Reading substitutions in a minibinder against an STI1 domain-containing protein

The target is an STI1 domain-containing protein from unclassified Candidatus Omnitrophota, possibly just one domain of it.

Target sequence: MFGPMKDVMSQFQMVQRLMHNENFKAFIAHPKVQALFHDPEFKEVAKTKDFSKIMAHPKFANLTRDPEVASLMAKINPQDLMGK

Starting minibinder: PSEEEEVFKILKEVLEEVLEEFGVDDPEVVDFAEAFVNEFQELSKNGSSSLLQLIQLIAIFVFYLEEFGVDVEEFFKKFKKKFKKKIKKLKKQ

In silico complex, binder last:
Amino acid sequence: MFGPMKDVMSQFQMVQRLMHNENFKAFIAHPKVQALFHDPEFKEVAKTKDFSKIMAHPKFANLTRDPEVASLMAKINPQDLMGK
Amino acid sequence: PSEEEEVFKILKEVLEEVLEEFGVDDPEVVDFAEAFVNEFQELSKNGSSSLLQLIQLIAIFVFYLEEFGVDVEEFFKKFKKKFKKKIKKLKKQ
Repeated sequence: MFGPMKDVMSQFQMVQRLMHNENFKAFIAHPKVQALFHDPEFKEVAKTKDFSKIMAHPKFANLTRDPEVASLMAKINPQDLMGK
Repeated sequence: PSEEEEVFKILKEVLEEVLEEFGVDDPEVVDFAEAFVNEFQELSKNGSSSLLQLIQLIAIFVFYLEEFGVDVEEFFKKFKKKFKKKIKKLKKQ
């Protein structure tokens, strides 16, 4: 049966398309994003593997509300990630 | 074992093998990568309503693996190749 297998393969394709997206690349390279992910306090939070808590952390939530960072994320075209 | 259990077992095996190719054999890193894949699969079930969460999740994984010198793009290229190969063997049975 190829339901779960097909879903996994399409998910990898989405990751690959995202890694080549110019706005995602700019998001990763953004100084505020770099500063957060290299913050020792936040690195300890990331180790918990509780992604809902990581994304809800105040420093992460404030980053995603930053006008420049939010603009980069909003420019990522969902159709580009899903293969047109 | 169910088909889902077999696919998940293959997922973990490939994660371990790919990380080992980067010189990473720390069980905590393998556990983190497994948790990432599980969360990614759960969010993907919600379609476009989870797109921002998927972007954020992938970013977290990129920076986590950076600590170990692992490029996420190369990681997923290797993972996809190995996973596809092992899944083909399962389908032929």

All structures and outcomes here are computed, not measured, and real binding may differ.

Q: What does E4K+L90G do to the starting binder?

A: Computed binding stays about level, so the start remains the working design. In helix 1, lysine rests against target P4 as glutamate did, despite the reversed charge. Position 90, in helix 4, has no steady target contact with either side chain.

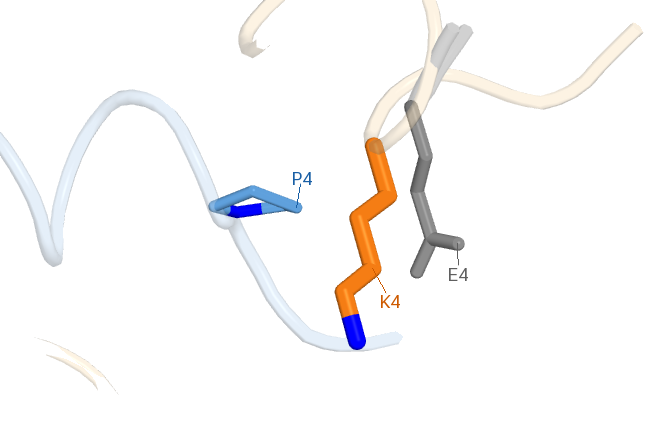
E4K beside target P4, with the old side chain gray, the new one orange and target residues blue. These views use one predicted model apiece and draw its polar contacts as dashes; the description keeps to bonds found in a majority of the models.

Q: How does D31A+I87M fare?

A: The predicted effect is positive, and this mutant becomes the working design. In helix 2, aspartate only grazed target K49, while alanine packs against it. In helix 4, methionine keeps isoleucine's contact with target M5 and adds F2. Both plausibly improve nonpolar packing, though their shares cannot be separated.

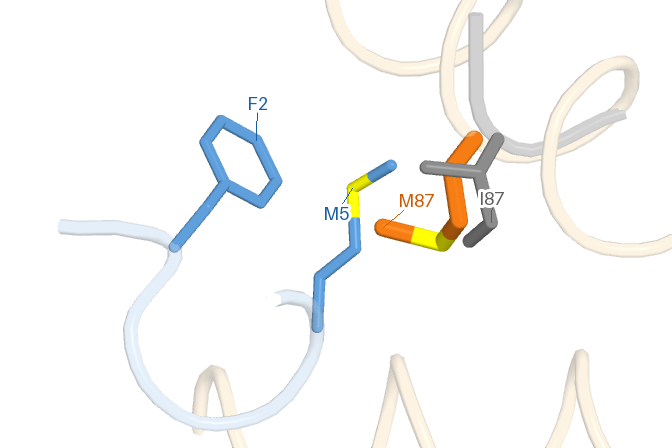
I87M with target F2 and M5.

Q: What happens with A35G+K80M?

A: Computed binding goes down. Binder A35, in helix 2, packed against target K49 and F51, which glycine scarcely reaches. In helix 4, methionine retains lysine's packing on target M9 and F12 but loses its hydrogen bond to Q16. Either loss could matter.

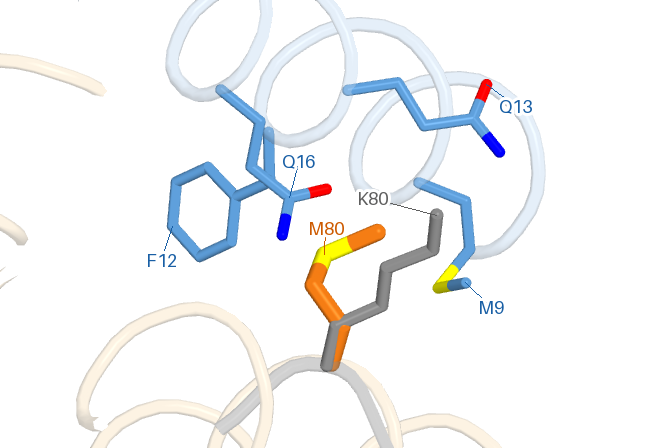
K80M among target M9, F12, Q13 and Q16.

Q: And F63G+E67Y, both in helix 3?

A: This pair has a negative predicted effect. Removing the binder's F63 ring gives up most of its packing on target F37 and H38. At 67, tyrosine trades a hydrogen bond to target H38 for one to K43 and packs on both, apparently without making up the difference.

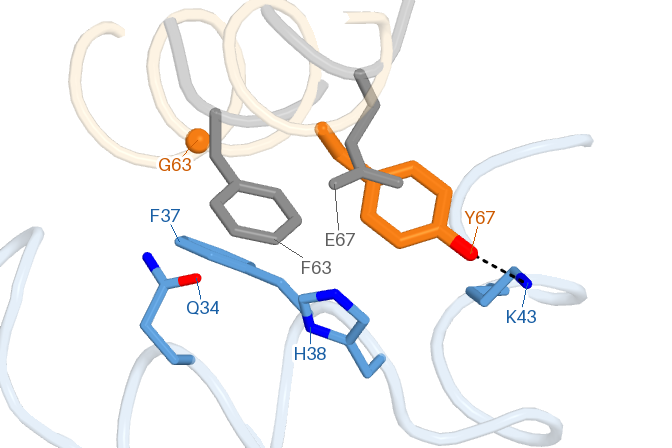
F63G and E67Y near target Q34, F37, H38 and K43.

Q: Where does A35G+V62T take the working design?

A: Down, in computed binding. Glycine again loosens the contact with target K49 and F51. In helix 3, valine lay against target I28, while threonine only brushes M19, F24 and I28. Its hydroxyl may suit these greasy neighbors less well than a methyl group.

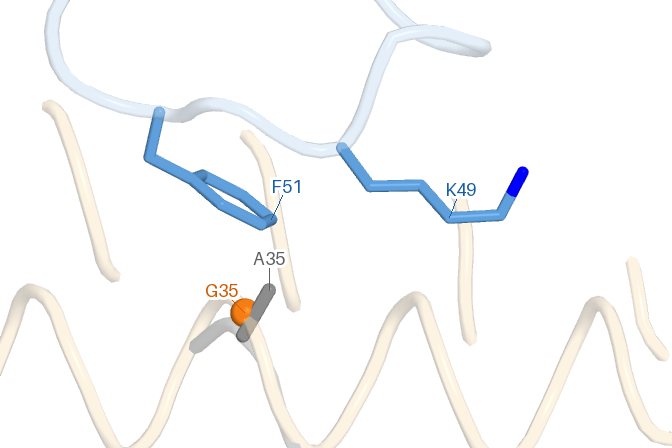
A35G beside target K49 and F51.

Q: What comes of L54I+E73D?

A: The predicted effect is negative. In helix 3, leucine packed on target M14, which isoleucine, branching nearer the backbone, hardly meets. In helix 4, the shorter aspartate lies against target M19 and lacks glutamate's hydrogen bond to H20 in this model. The pairing leaves the cause open.

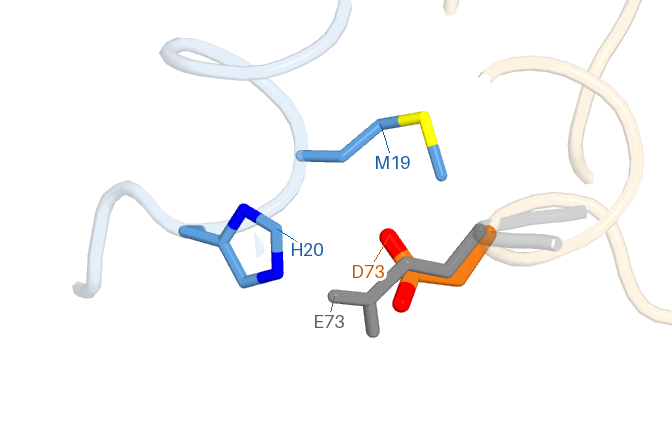
E73D near target M19 and H20.

Q: How about I58V+A59G, neighbors in helix 3?

A: Computed binding falls. Valine still meets target V15 and L18 and adds F24, but glycine gives up alanine's close packing on target F24 and F27. Each substitution removes a carbon from a hydrophobic contact, and glycine also tends to destabilize helices.

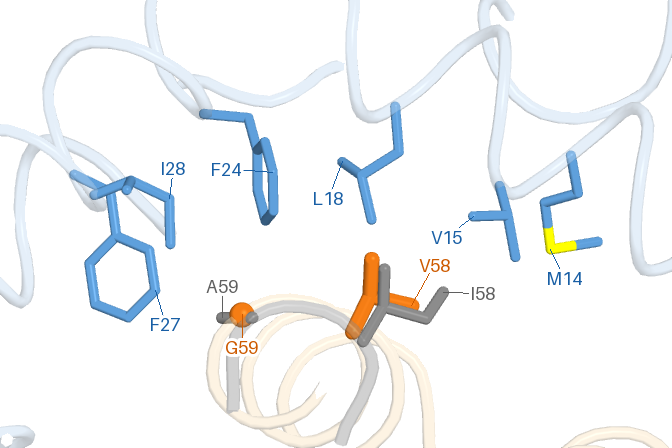
I58V and A59G with target M14, V15, L18, F24, F27 and I28.

Q: What does E28L+A59E do?

A: Its predicted effect is negative. In helix 2, leucine packs on target K43, A46 and K47 but forfeits glutamate's salt bridge to K49. At 59, glutamate keeps alanine's neighbors, target F24 and F27, yet places a charge against their rings, which is probably costly.

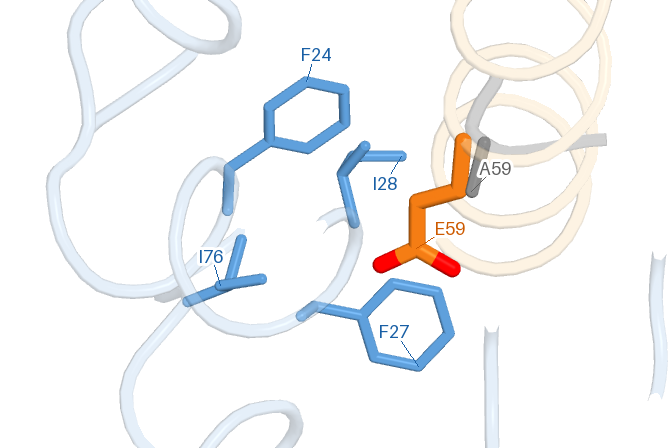
A59E among target F24, F27, I28 and I76.

Q: What follows from F83I+M87V in helix 4?

A: Computed binding is essentially unchanged, and the mutant is not kept. Isoleucine holds on to target M5, V8 and M9 but loses F12, while valine keeps F2 and M5 and adds K6 and M9. This stretch seems to accept different hydrophobic shapes, or the changes may offset each other.

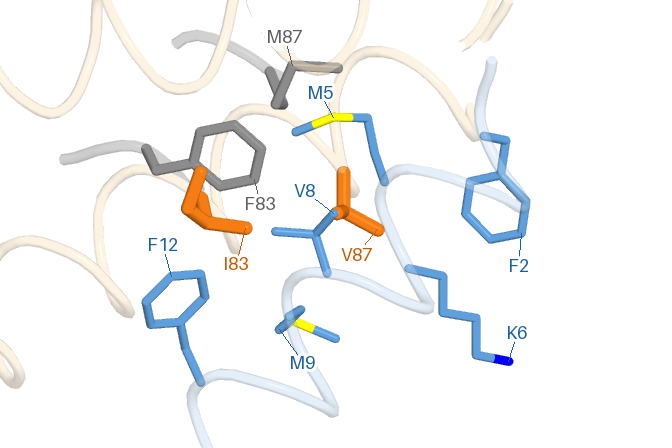
F83I and M87V with target F2, M5, K6, V8, M9 and F12.

Q: How does E4D+L52F compare?

A: Computed binding goes down. Either acid at position 4 merely skims target P4, and phenylalanine in helix 3 rests on target M73 as leucine did. These contacts do not explain the decline, although binder I55 does lose target L81 elsewhere.

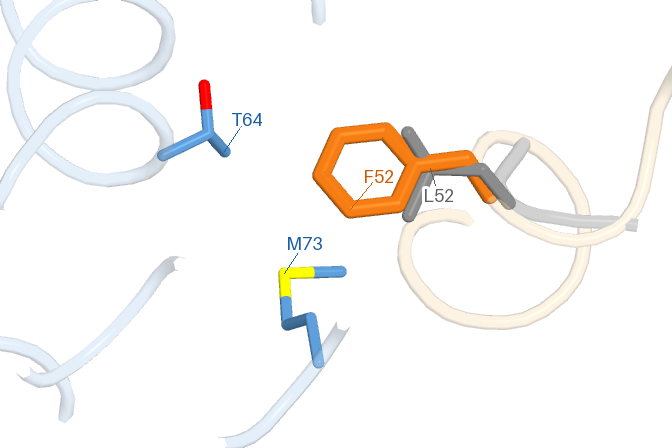
L52F near target T64 and M73.

Q: What is the result of L11F+E28R?

A: The predicted effect is strongly negative. Phenylalanine in helix 1 meets the same target V8 and F12 as leucine, adding bulk but no partner. Arginine at 28 replaces the salt bridge to target K49 with a like charge that makes little contact. Repulsion and crowding are both plausible causes.

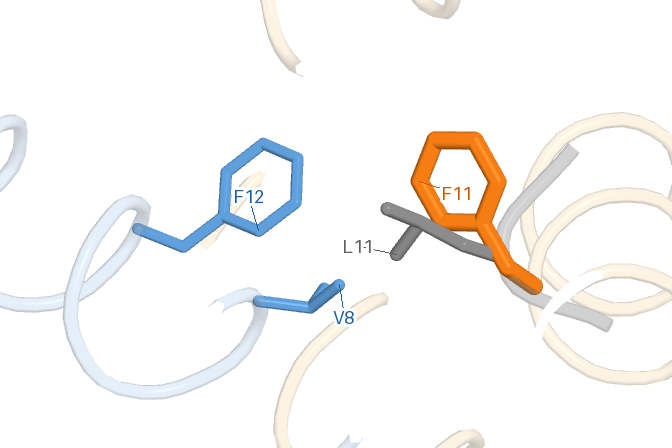
L11F against target V8 and F12.

Q: And E4F+Q56F?

A: Computed binding drops. The ring at 4 packs on target P4, which glutamate only grazed. In helix 3, the ring at 56 keeps target F60, loses M55 and gains F27, T64 and M73. Meanwhile binder L57 and I60 lose target M55 and I54 respectively, so the added bulk may disturb nearby packing.

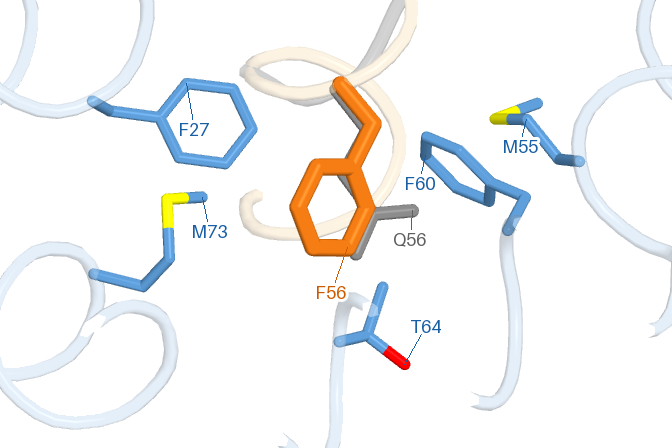
Q56F among target F27, M55, F60, T64 and M73.

Q: What does E73D+K91M bring?

A: Computed binding goes up, making this the new working design. Near the end of helix 4, methionine packs on target F2 and M5, where lysine reached only F2. An uncharged, flexible chain plausibly suits that oily patch. Aspartate here keeps the hydrogen bond to target H20, so its loss in L54I+E73D was not inevitable. Neither substitution is tested alone.

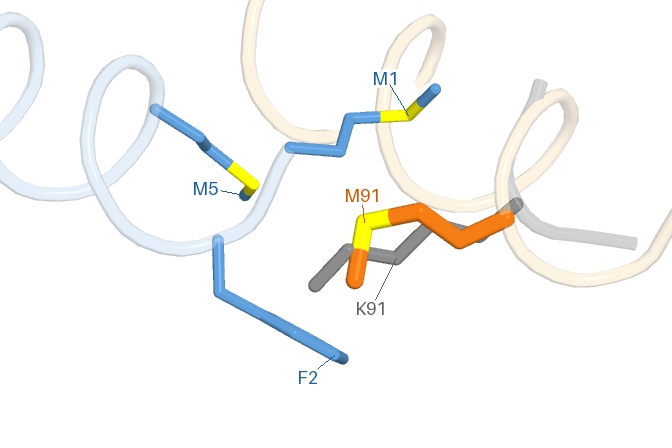
K91M with target M1, F2 and M5.

Q: How does A35G+L52M perform?

A: Computed binding falls sharply. Methionine preserves leucine's contact with target M73, while glycine once more pulls back from target K49 and F51. With three different partners, A35G has accompanied a decline, suggesting that alanine's methyl matters for packing, helix stability or both.

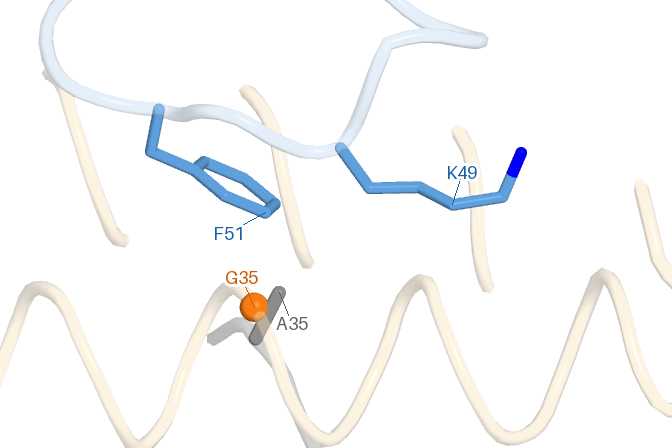
A35G next to target K49 and F51.

Q: What happens with I58V+E67Y?

A: The predicted effect is large and negative. Valine keeps target V15 and L18 and picks up M19 and F24, but loses M14. Tyrosine leans on target K43, whereas glutamate just skimmed H38. The binder also shifts on the target, so the cause may extend beyond these two sites.

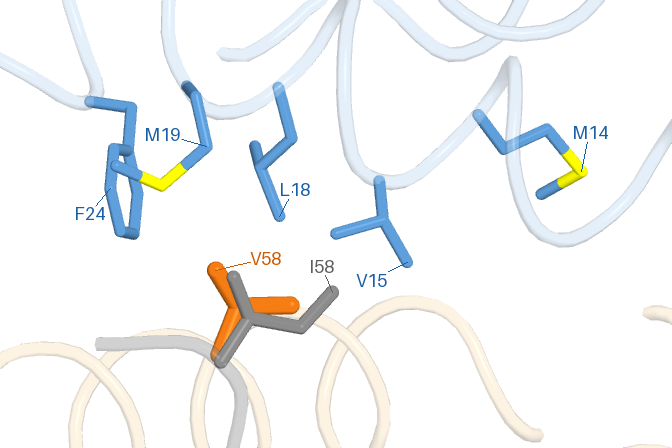
I58V among target M14, V15, L18, M19 and F24.

Q: What about S44A+I58V?

A: Computed binding goes down steeply. In helix 2, alanine touches target Q11 but cannot make serine's side-chain hydrogen bond to it. Valine again loses target M14 while gaining F24. Every mutant carrying I58V has declined, which suggests, without isolating it, that isoleucine fills this site better.

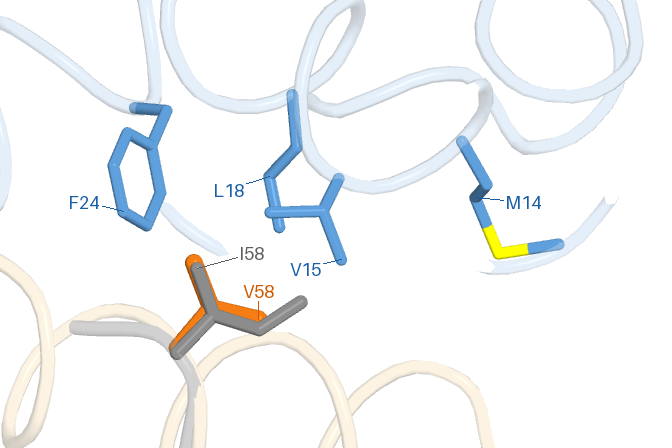
I58V with target M14, V15, L18 and F24.

Q: Where does Q41L+E67Y lead?

A: To a negative predicted effect. In helix 2, leucine exchanges glutamine's hydrogen bond to target Q11 for packing on V8. Tyrosine again settles against target K43, a contact that has yet to accompany any gain. The target's Q11 may prefer polar partners.

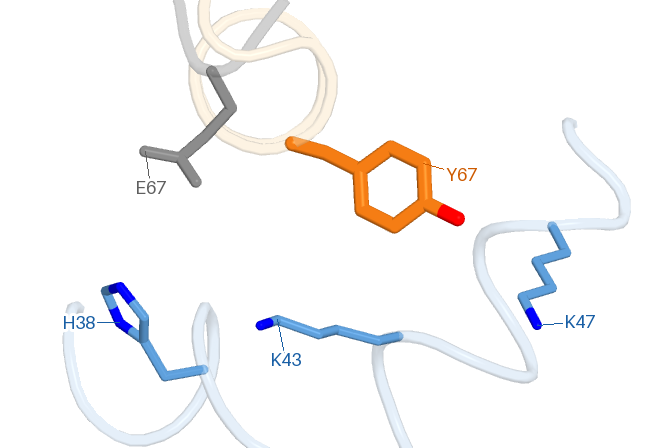
E67Y near target H38, K43 and K47.

Q: What does F32Y+L57H do?

A: Computed binding drops a long way. In helix 2, tyrosine keeps target F51 but moves from K49 toward A46 and I54, and binder E28 loses its salt bridge to K49. In helix 3, histidine keeps target F51 and adds M55. Both bring polar groups to a hydrophobic patch, a likely penalty.

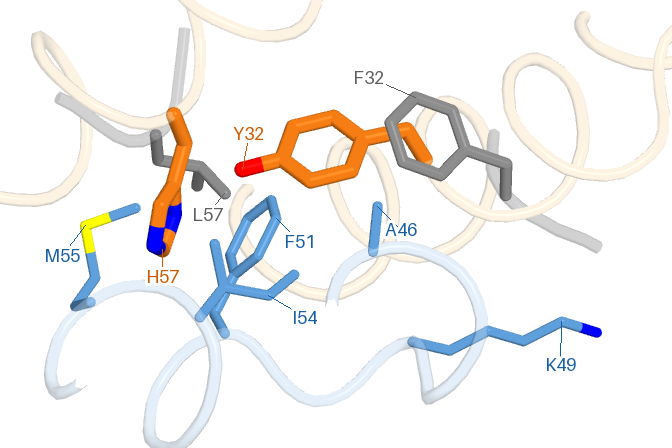
F32Y and L57H with target A46, K49, F51, I54 and M55.

Q: How does F36L+M91F turn out?

A: The predicted effect is negative. Leucine in helix 2 still packs on target F51, though with less surface than a ring offers. At 91, phenylalanine makes only glancing contact with target F2 and M5, perhaps too rigid to follow methionine's path.

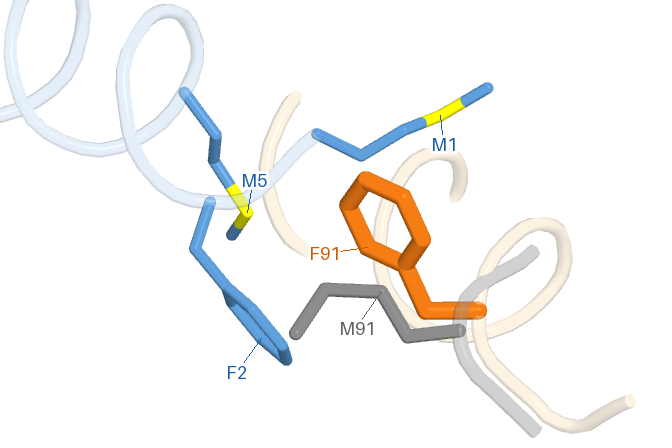
M91F near target M1, F2 and M5.

The best design overall carries D31A+E73D+I87M+K91M. Its computed binding is far above the start's, and its interface is modelled with confidence.

Final sequence: PSEEEEVFKILKEVLEEVLEEFGVDDPEVVAFAEAFVNEFQELSKNGSSSLLQLIQLIAIFVFYLEEFGVDVDEFFKKFKKKFKKKMKKLMKQ

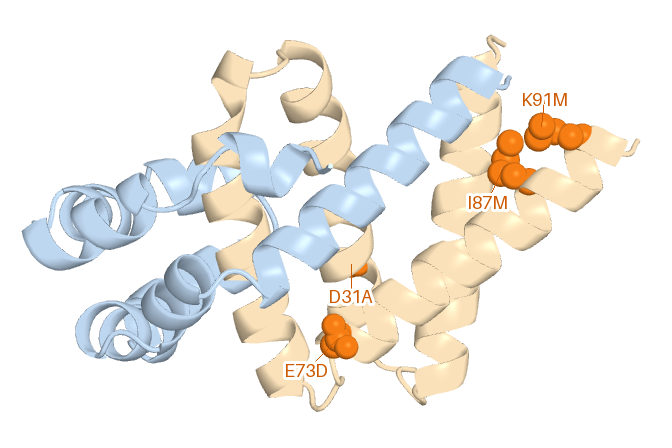
The final complex, target pale blue and binder pale orange, with side chains that differ from the start as orange spheres.

What does this target want? Since substitutions came in pairs, each preference is an inference, but the predictions favor a broad, closely fitted hydrophobic surface. Binder helix 3 supplies its center: L54 and I58 against target M14, small A59 against F24 and F27, I55 and I60 among many nonpolar neighbors, and aromatic F63 against F37. Around target F51, the predictions favor binder F32, A35, F36 and L57. Along helix 4, binder F76 and F83 cover target F12, and methionines at 87 and 91 suit the patch around target M5, although 83 and 87 tolerate a joint change to smaller hydrophobic residues.

The predictions also favor a few polar partners: binder E28 for target K49, with alanine alongside at 31, binder Q41 and S44 for target Q11, binder K80 for target Q16, and an acid at 73 for target H20. They disfavor glycine at packing positions, valine at 58, polar or charged groups in the hydrophobic patches, a positive charge facing target K49, and new aromatic rings added merely to touch more of the target.